Design review of an antibody Fv against a Rho RNA-BD domain-containing protein

The target was a bacterial Rho RNA-BD domain-containing protein, possibly represented here by a single domain.

Target sequence: MTAITPDMPTMQLLKIANDNHVGAIQLSEQDRAFLITILKEKAQDELEYGEEVEFEKVRLVRRVTGAVSIFFEKDEPPKPAKKKAAAEG

Starting Fv: VH: QVQLQESGPGLVKPSETLSLTCTVSGGSISVNGWSWIRQPPGKGLEWIGYILYNGNIEYNPSLKSRVTISVDTAKNQFSLNLNSVTAADTAVYYCARVDVDESESGNDTLHLDVWGQGTPVTVSS VL: DIVMTQSPLSLPVTPGEPASMSCRSSQSVLNSDGKNLLDWYLQKPGQSPQLLIYLASNRLSGVSDRFSGSGSGTNFTLKISRVEAEDVGVYYCMQSRQLPLTFGPGTKVDIK

Predicted starting complex, target first:
């Protein structure tokens, strides 16, 4: 059972998120949601607009509006969308 | 400190393809959006198109048949190809970061928060 | 397309005095979540544009509090409380409510 508390260092929390993402540990749905919430709150306090912080396959980005986005990288980087202004809509 | 720098030829012959590259430093290309904007001499700004981190690509309908925007994540670069240029395509071309904040209401907020220096392109015989 | 218009197109100013300019859109840029999807950019002479105001009224970090944006829907105003020489340039509004993204024609602020 992995302990997740709001006062843990951001990099430690990022490592937990990374380890869950790559399957090295398993978090319950509730613990994962809590971890993501804490990470976004901490990054909102610690990052300036446009700044990023990462650990391996997990990245946080502080947006212009003050919100924080979290990204989980797959084993291959996503390829740019290549095609098709499909349906107008 | 995210910085963007356009590169490419400053002179292109009519009917040829204009190719520009924007190099991104100080940030990840895979977590943002990326746009091209142009400004004809003495004129205002025209949005060309963008590519977002989720794979969404959109082009200005006025240019859509001639434009391609692509990303090279390994080089942290994105590019513009504009086919079949004419004198009307003479402009300063800017690349810009699109700061995307996804909205639960379904219409994302987009802001062009970091711009490159701009590169002048002349289309001439 | 949402057509953006700005007035005045040319705004001569004296340093130390206030300045005001307007931006109008042909359709509402108010989003269903209450945000006005309207940004202001400044292009200083010889430079690329820079974001000043986002979502109608929010100053980007580092932008002087002499700048203030207001308005909603189709009618927006940018004010400079005390113009400085470094404020010279062309001010563009841009809407992101729908594609294509469209800019206004600009208000050129210049010293008299």
């Amino acid at each position: 059972m992995t302990a997740i508390t709001p006062d843990m260092p951001t990099m430690q929390l990022l490592k937990i998120a990374n380890d869950n993402h790559v399957g090295a540990i398993q978090l319950s749905e509730q613990d994962r949601a809590f971890l993501i919430t804490i990470l976004k709150e901490k990054a909102q306090d610690e990052l300036e607009y446009g700044e990023e912080v990462e650990f391996e396959k997990v990245r946080l980005v502080r947006r212009v509006t003050g919100a924080v986005s979290i990204f989980f990288e797959k084993d291959e980087p996503p390829k740019p969308a290549k095609k098709k202004a499909a349906a107008e809509g | 400190q995210v910085q963007l720098q356009e590169s490419g030829p400053g002179l292109v012959k009519p009917s040829e393809t204009l190719s520009l590259t924007c190099t991104v430093s100080g940030g990840s290309i895979s977590v943002n959006g990326w746009s091209w904007i142009r400004q004809p001499p003495g004129k205002g700004l025209e949005w060309i198109g963008y590519i977002l981190y989720n794979g969404n690509i959109e082009y200005n309908p006025s240019l859509k048949s001639r434009v391609t925007i692509s990303v090279d994540t390994a080089k942290n670069q994105f590019s513009l190809n504009l086919n079949s240029v004419t004198a009307a395509d003479t402009a300063v071309y800017y690349c810009a970061r699109v700061d995307v904040d996804e909205s639960e209401s379904g219409n994302d907020t987009l802001h062009l928060d970091v711009w490159g220096q701009g590169t002048p392109v002349t289309v001439s015989s | 397309d949402i057509v953006m218009t700005q007035s005045p197109l040319s705004l001569p100013v004296t340093p130390g005095e206030p300045a005001s300019m307007s931006c109008r859109s042909s359709q509402s840029v108010l989003n269903s979540d209450g945000k006005n999807l309207l940004d202001w950019y400044l292009q200083k002479p010889g430079q690329s544009p820079q974001l000043l105001i986002y979502l109608a009224s929010n100053r980007l970090s580092g932008v002087s509090d002499r700048f203030s944006g207001s308005g909603s829907g189709t009618n927006f105003t940018l004010k400079i409380s005390r113009v400085e020489a470094e404020d010279v340039g062309v001010y563009y509004c841009m809407q992101s409510r729908q594609l294509p993204l469209t800019f206004g024609p600009g208000t050129k602020v210049d010293i008299k």

The site comprised strand residues, including Glu52, Arg59, Val61, Arg63 and Phe71, and the loop residues Tyr49, Val64 and Thr65. Binder residues are prefixed H: (heavy) or L: (light), while target residues have no prefix. Numbering is sequential along each chain, without an antibody scheme. All structures and binding effects described here were computed rather than measured. Each mutant was built on and compared with the current lead, initially the starting Fv.

1. The first mutant combined H:Thr109→Lys, H:Asp113→Leu and L:Tyr54→Leu. H:Thr109 had grazed Thr65, H:Asp113 had rested on Val64, and L:Tyr54 had packed against both while hydrogen-bonding to the Val64 backbone. In the predictions, the combination appeared to compromise binding severely. No reliable pose emerged. Disturbed packing around Val64 was a plausible cause, but no single mutation could be blamed.

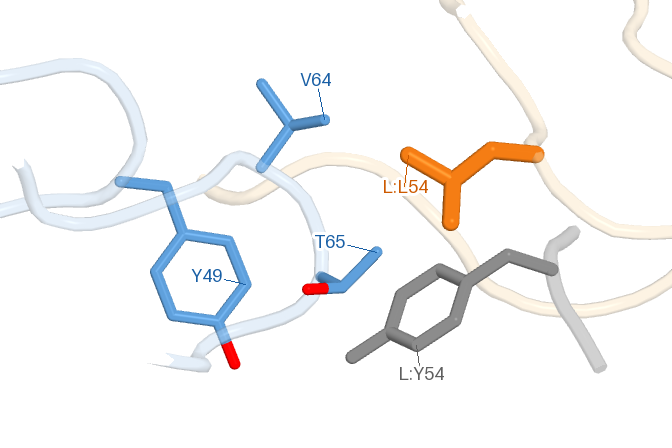
L:Tyr54→Leu is shown with the old side chain in gray, the new one in orange, and target Tyr49, Val64 and Thr65 in blue. These views use one predicted model apiece and draw its polar contacts as dashes; some don't hold up in repeat predictions, and the text doesn't count them.

2. H:Tyr53→Arg, H:Asp99→Tyr and L:Ser61→Pro came next. H:Tyr53 had touched Phe71, and L:Ser61 had touched Tyr49. H:Asp99 had lain against Arg63 and Val64, making a salt bridge to the former and a hydrogen bond to the latter's backbone. The set weakened predicted binding. The binder's placement was uncertain, though removing the negative charge beside Arg63 may have contributed.

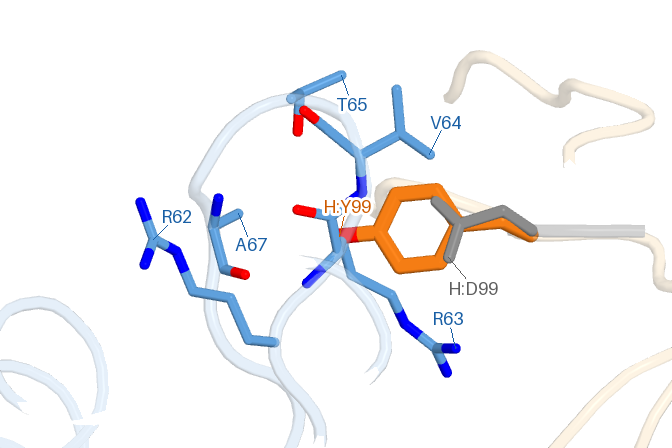
An overlay shows H:Asp99→Tyr near target Arg63, Val64 and Thr65.

3. This mutant carried H:Ser30→Leu, H:Ile57→Val and H:Arg97→Lys. The first two positions had made no steady contact, and H:Arg97 had only brushed Gly50. Modelled target engagement fell far below that of the current lead. No dependable pose was found, and the sparse original contacts did not explain the loss.

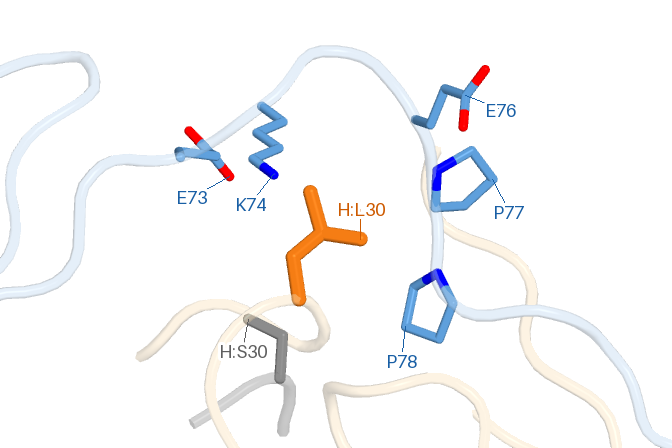
H:Ser30→Leu is shown with target Glu73, Lys74, Glu76, Pro77 and Pro78.

4. H:Asp101→Gln changed a CDR-H3 residue that had hydrogen-bonded to Thr65. According to the modelling, it appeared to impair binding greatly. Its new contacts could not be assigned. Glutamine can also form hydrogen bonds, so its longer side chain may simply have fitted poorly against this loop.

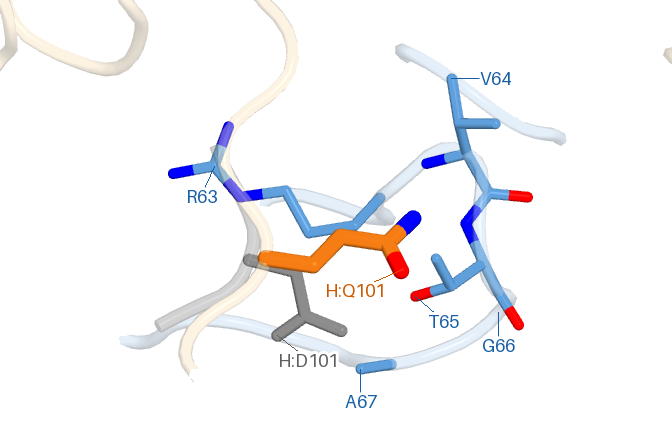
An overlay shows H:Asp101→Gln beside the target stretch from Arg63 to Ala67.

5. H:Tyr53→Ile, H:Asp113→Tyr and L:Tyr54→Phe were made together. H:Tyr53 had leaned on Phe71 and H:Asp113 on Val64, while L:Tyr54 had covered Val64 and Thr65 and bonded to the Val64 backbone. The mutations sharply weakened computed binding. The pose was unresolved. Crowding from a new ring near Val64 was one possibility, but the three effects could not be separated.

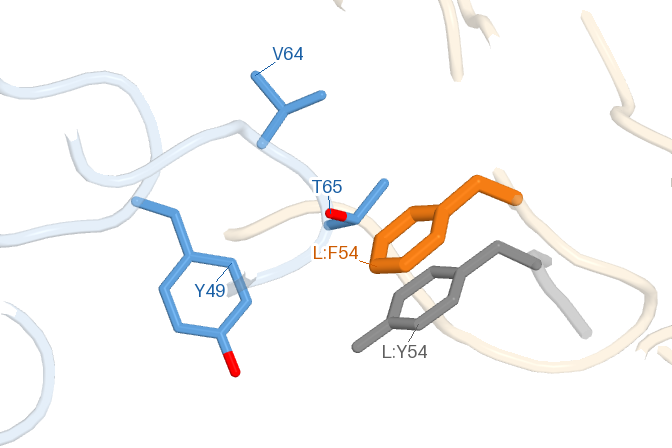
L:Tyr54→Phe is shown with target Tyr49, Val64 and Thr65.

6. H:Asp101→Thr replaced the aspartate that had hydrogen-bonded to Thr65. Predicted engagement improved, and this mutant became the current lead. H:Thr101 kept a hydrogen bond to Thr65 and also packed against it. Threonine's short, branched side chain probably suited the spot because it offers a hydroxyl and a methyl group at close range.

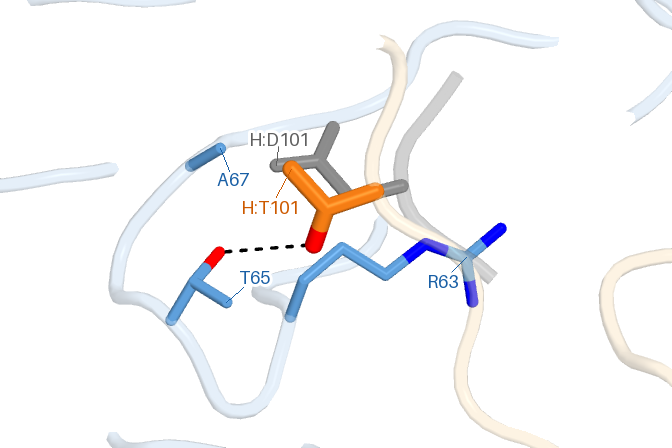
An overlay shows H:Asp101→Thr near target Arg63, Thr65 and Ala67.

7. The next mutant combined H:Asp99→Gln, H:Val100→Phe and L:Pro100→Gly. H:Asp99 had contacted Arg63 and Val64 and bonded to the Val64 backbone, H:Val100 had made a backbone hydrogen bond to Arg63, and L:Pro100 had lacked a stable contact. In the calculations, the trio appeared to damage binding badly. No trustworthy pose remained, perhaps because two adjacent partners of Arg63 had changed at once.

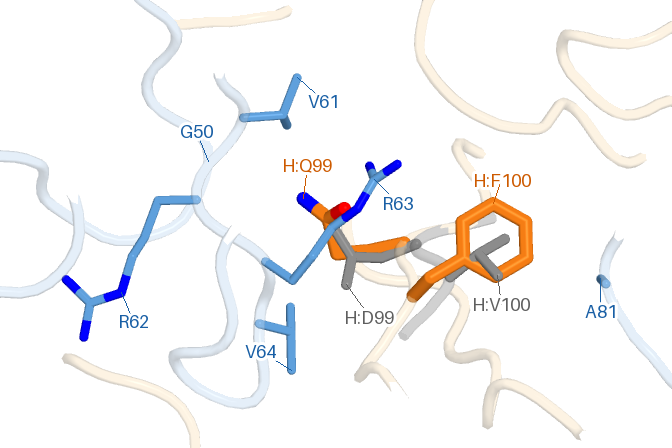
An overlay shows H:Val100→Phe and H:Asp99→Gln around target Val61, Arg62, Arg63 and Val64.

8. H:Val31→Pro altered a CDR-H1 residue that had nestled against Arg59, Val61 and Phe71, with its backbone hydrogen-bonded to Arg63. The mutation greatly weakened predicted binding. The complex could not be modelled with confidence. Proline's rigid ring may have distorted the backbone that met Arg63.

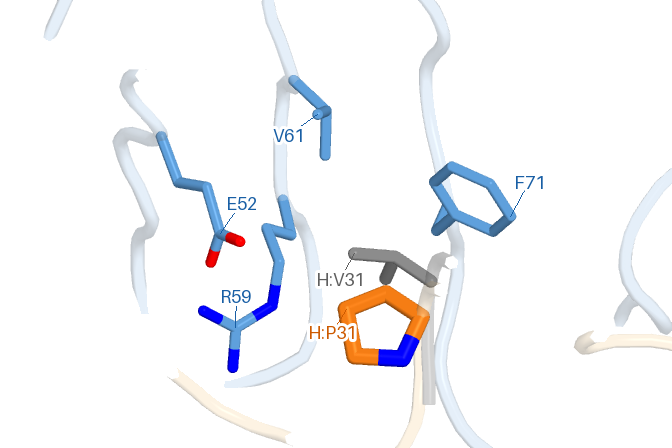
An overlay shows H:Val31→Pro among target Glu52, Arg59, Val61 and Phe71.

9. L:Tyr54→Gln replaced the framework residue that had packed against Val64 and Thr65 and bonded to the Val64 backbone. Computed engagement was much reduced relative to the current lead. No clear pose emerged. A flexible amide probably could not replace the broad surface that the aromatic ring laid over this loop.

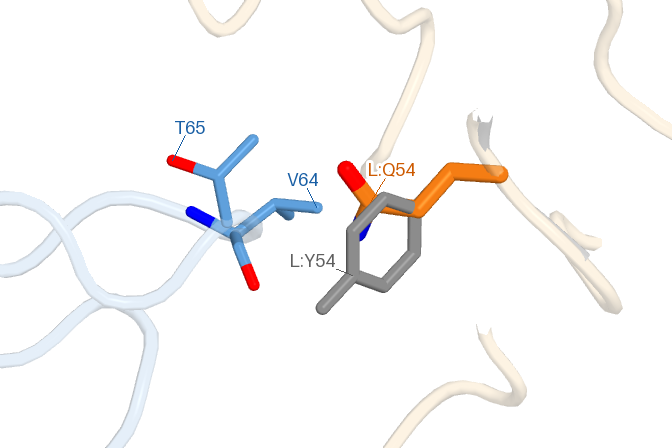
An overlay shows L:Tyr54→Gln beside target Val64 and Thr65.

10. H:Tyr53→Leu changed a CDR-H2 residue that had rested against Phe71 and Pro78. As modelled, it appeared to compromise binding heavily. The new contacts were uncertain. Leucine is hydrophobic, so its particular shape may have been the difficulty beside Phe71.

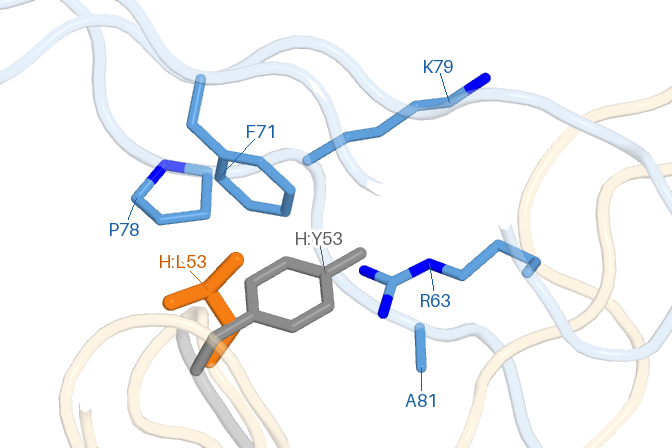
An overlay shows H:Tyr53→Leu near target Arg63, Phe71 and Pro78.

11. H:Val31→Ser, H:Asn32→Tyr and H:Ser103→Gly were introduced together. H:Val31 had contacted Arg59, Val61 and Phe71, both its backbone and H:Asn32 had hydrogen-bonded to Arg63, and H:Ser103 had lacked a steady partner. The set greatly improved predicted binding and became the current lead. H:Ser31 gained hydrogen bonds to Glu52 and Arg59 while keeping the Val61 packing and the backbone bond to Arg63. H:Tyr32 only skimmed the target, and H:Gly103 made no lasting contact. Packing of H:Ser28 on Arg59 and of H:Asp113 on Val64 was lost. A small hydroxyl serving two charged neighbours was a plausible source of the gain, although serine was never tested alone.

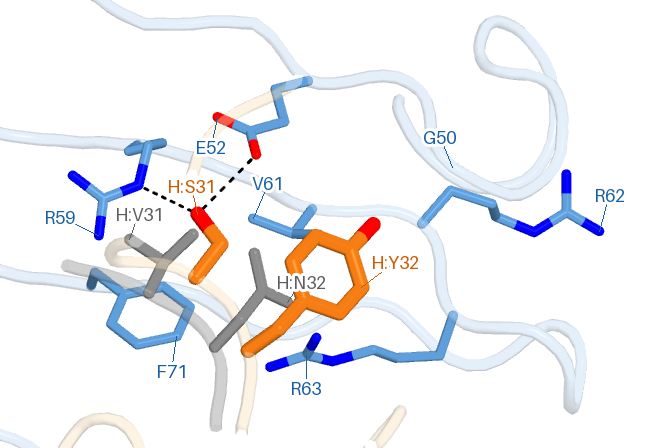
H:Val31→Ser and H:Asn32→Tyr are shown with target Glu52, Arg59, Val61, Arg63 and Phe71.

12. This mutant carried H:Gly26→Tyr, H:Ser28→Asn and L:Ser96→Thr. H:Gly26 had made no stable contact, while H:Ser28 had grazed Glu52 and L:Ser96 had grazed Lys83. Modelled engagement improved, and all three mutations passed into the current lead. H:Asn28 hydrogen-bonded to Glu52, whereas the other two had no consistent contact. Asparagine's longer reach may have helped, but its contribution was not isolated.

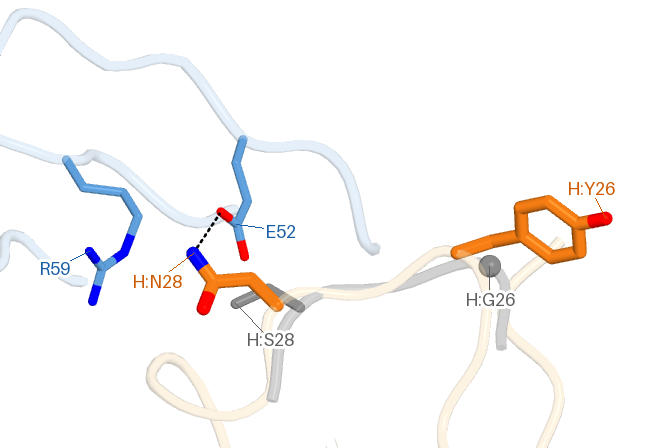
H:Ser28→Asn and H:Gly26→Tyr are shown with target Glu52 and Arg59.

13. H:Tyr32→Phe, H:Val100→Ala and L:Tyr54→Gln followed. H:Tyr32 had lightly touched Gly50, Glu52, Val61 and Arg63, the H:Val100 backbone had bonded to Arg63, and L:Tyr54 had held Val64 and Thr65. In the predictions, the set appeared to undermine binding severely. No pose was convincing. L:Tyr54→Gln had already been damaging alone and may have sufficed here, leaving the other two effects unknown.

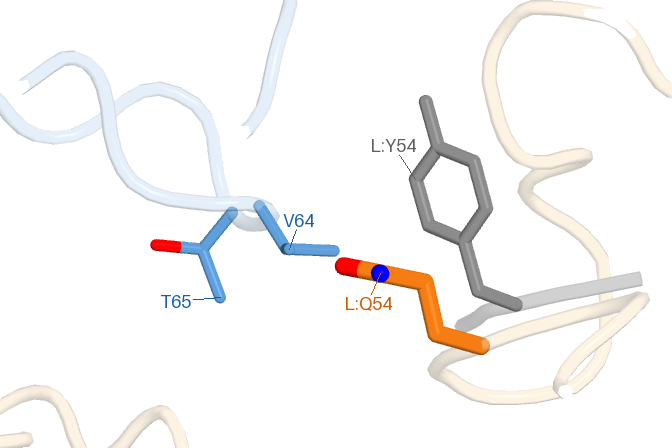
L:Tyr54→Gln is shown with target Val64 and Thr65.

14. H:Ser30→Asp, H:Asp99→Glu and L:Leu60→Phe were combined. H:Ser30 had brushed Arg59 and Phe71, H:Asp99 had formed its packing and polar contacts with Arg63 and Val64, and L:Leu60 had lain against Tyr49. The mutations sharply weakened computed binding. H:Glu99 preserved the aspartate's contacts, L:Phe60 reached both Tyr49 and Val64, and H:Asp30 made a backbone bond to Arg59 but sat near the negative Glu73. The pose shifted. H:Arg97 gained a hydrogen bond to Tyr49, while the bonds from H:Asn28 to Glu52 and H:Glu102 to Ser69 disappeared, as did H:His111 packing on Val64. Charge repulsion and these losses may have outweighed the gains.

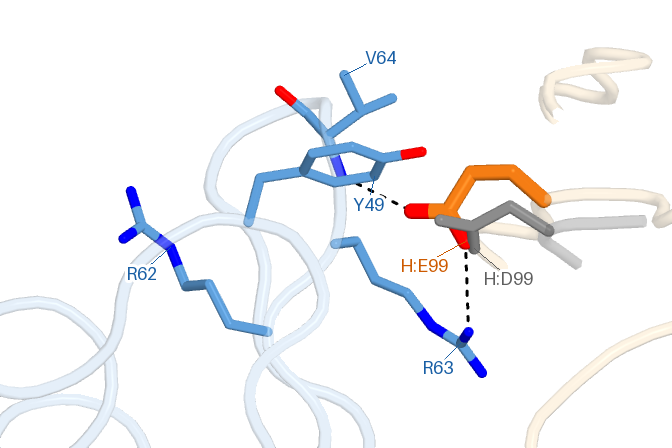
H:Asp99→Glu is shown with target Tyr49, Arg62, Arg63 and Val64.

15. This mutant joined H:Tyr53→Val, L:Tyr54→Phe and L:Leu55→Tyr. H:Tyr53 had contacted Phe71, L:Tyr54 had covered Val64 and Thr65 and bonded to the Val64 backbone, and L:Leu55 had grazed Thr65. Predicted engagement was comparable to that of the current lead, which was retained. In a shifted pose, H:Val53 still met Phe71, L:Phe54 kept the packing without the hydrogen bond, and L:Tyr55 pressed against Thr65. The bond from H:Glu102 to Ser69 was lost. The added packing may have offset the missing bonds.

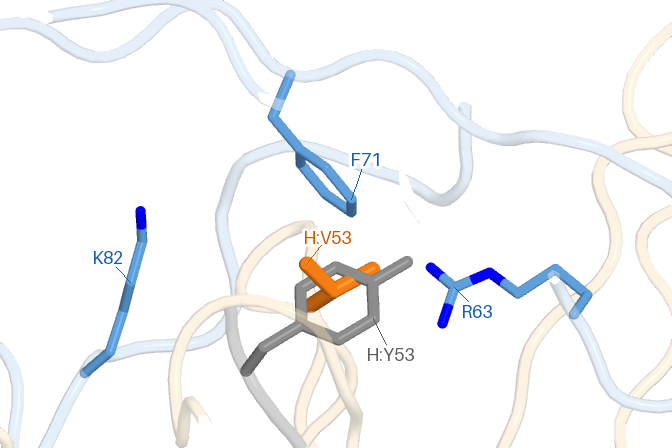
H:Tyr53→Val is shown with target Arg63, Phe71 and Lys82.

The best design overall was mutant 12, which had a confidently modelled interface and was predicted to bind far better than the starting Fv. It carried H:Gly26→Tyr, H:Ser28→Asn, H:Val31→Ser, H:Asn32→Tyr, H:Asp101→Thr, H:Ser103→Gly and L:Ser96→Thr.

Final Fv: VH: QVQLQESGPGLVKPSETLSLTCTVSYGNISSYGWSWIRQPPGKGLEWIGYILYNGNIEYNPSLKSRVTISVDTAKNQFSLNLNSVTAADTAVYYCARVDVTEGESGNDTLHLDVWGQGTPVTVSS VL: DIVMTQSPLSLPVTPGEPASMSCRSSQSVLNSDGKNLLDWYLQKPGQSPQLLIYLASNRLSGVSDRFSGSGSGTNFTLKISRVEAEDVGVYYCMQTRQLPLTFGPGTKVDIK

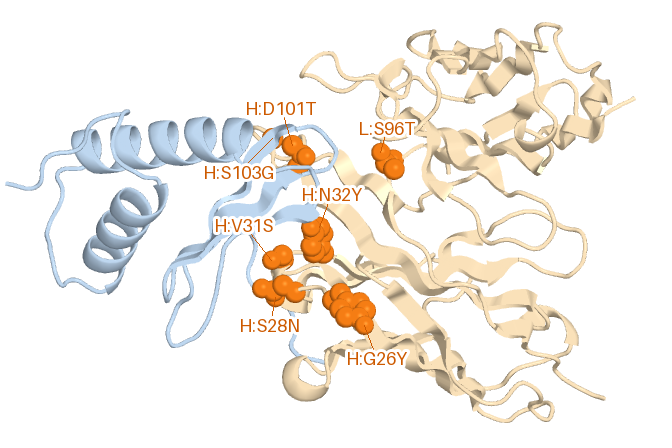
The final complex is shown with the target in pale blue, the binder in pale orange, and side chains that differ from the start as orange spheres.

The predictions favored compact, neutral hydrogen-bonding residues at three places: H:Asn28 facing Glu52, H:Ser31 facing Glu52 and Arg59, and H:Thr101 against Thr65. Only the threonine's benefit was shown in isolation. At the centre, the favored designs held Arg63 through the acidic H:Asp99 and the backbones of H:Ser31 and H:Val100. They covered Val64 and Thr65 with the aromatic ring of L:Tyr54, whose hydroxyl was dispensable in one combination. Phe71 was served by H:Tyr53, where leucine fared badly alone but valine was tolerated alongside other mutations. Supporting contacts came from H:Glu102 on Ser69, H:His111 on Val64, and H:Asp113 and L:Leu60 on Tyr49.

The predictions also disfavored proline in place of H:Ser31 and glutamine in place of H:Thr101 or L:Tyr54. More tentatively, since these changes came only in combinations, they argued against replacing H:Asp99 or putting a negative charge near Glu73.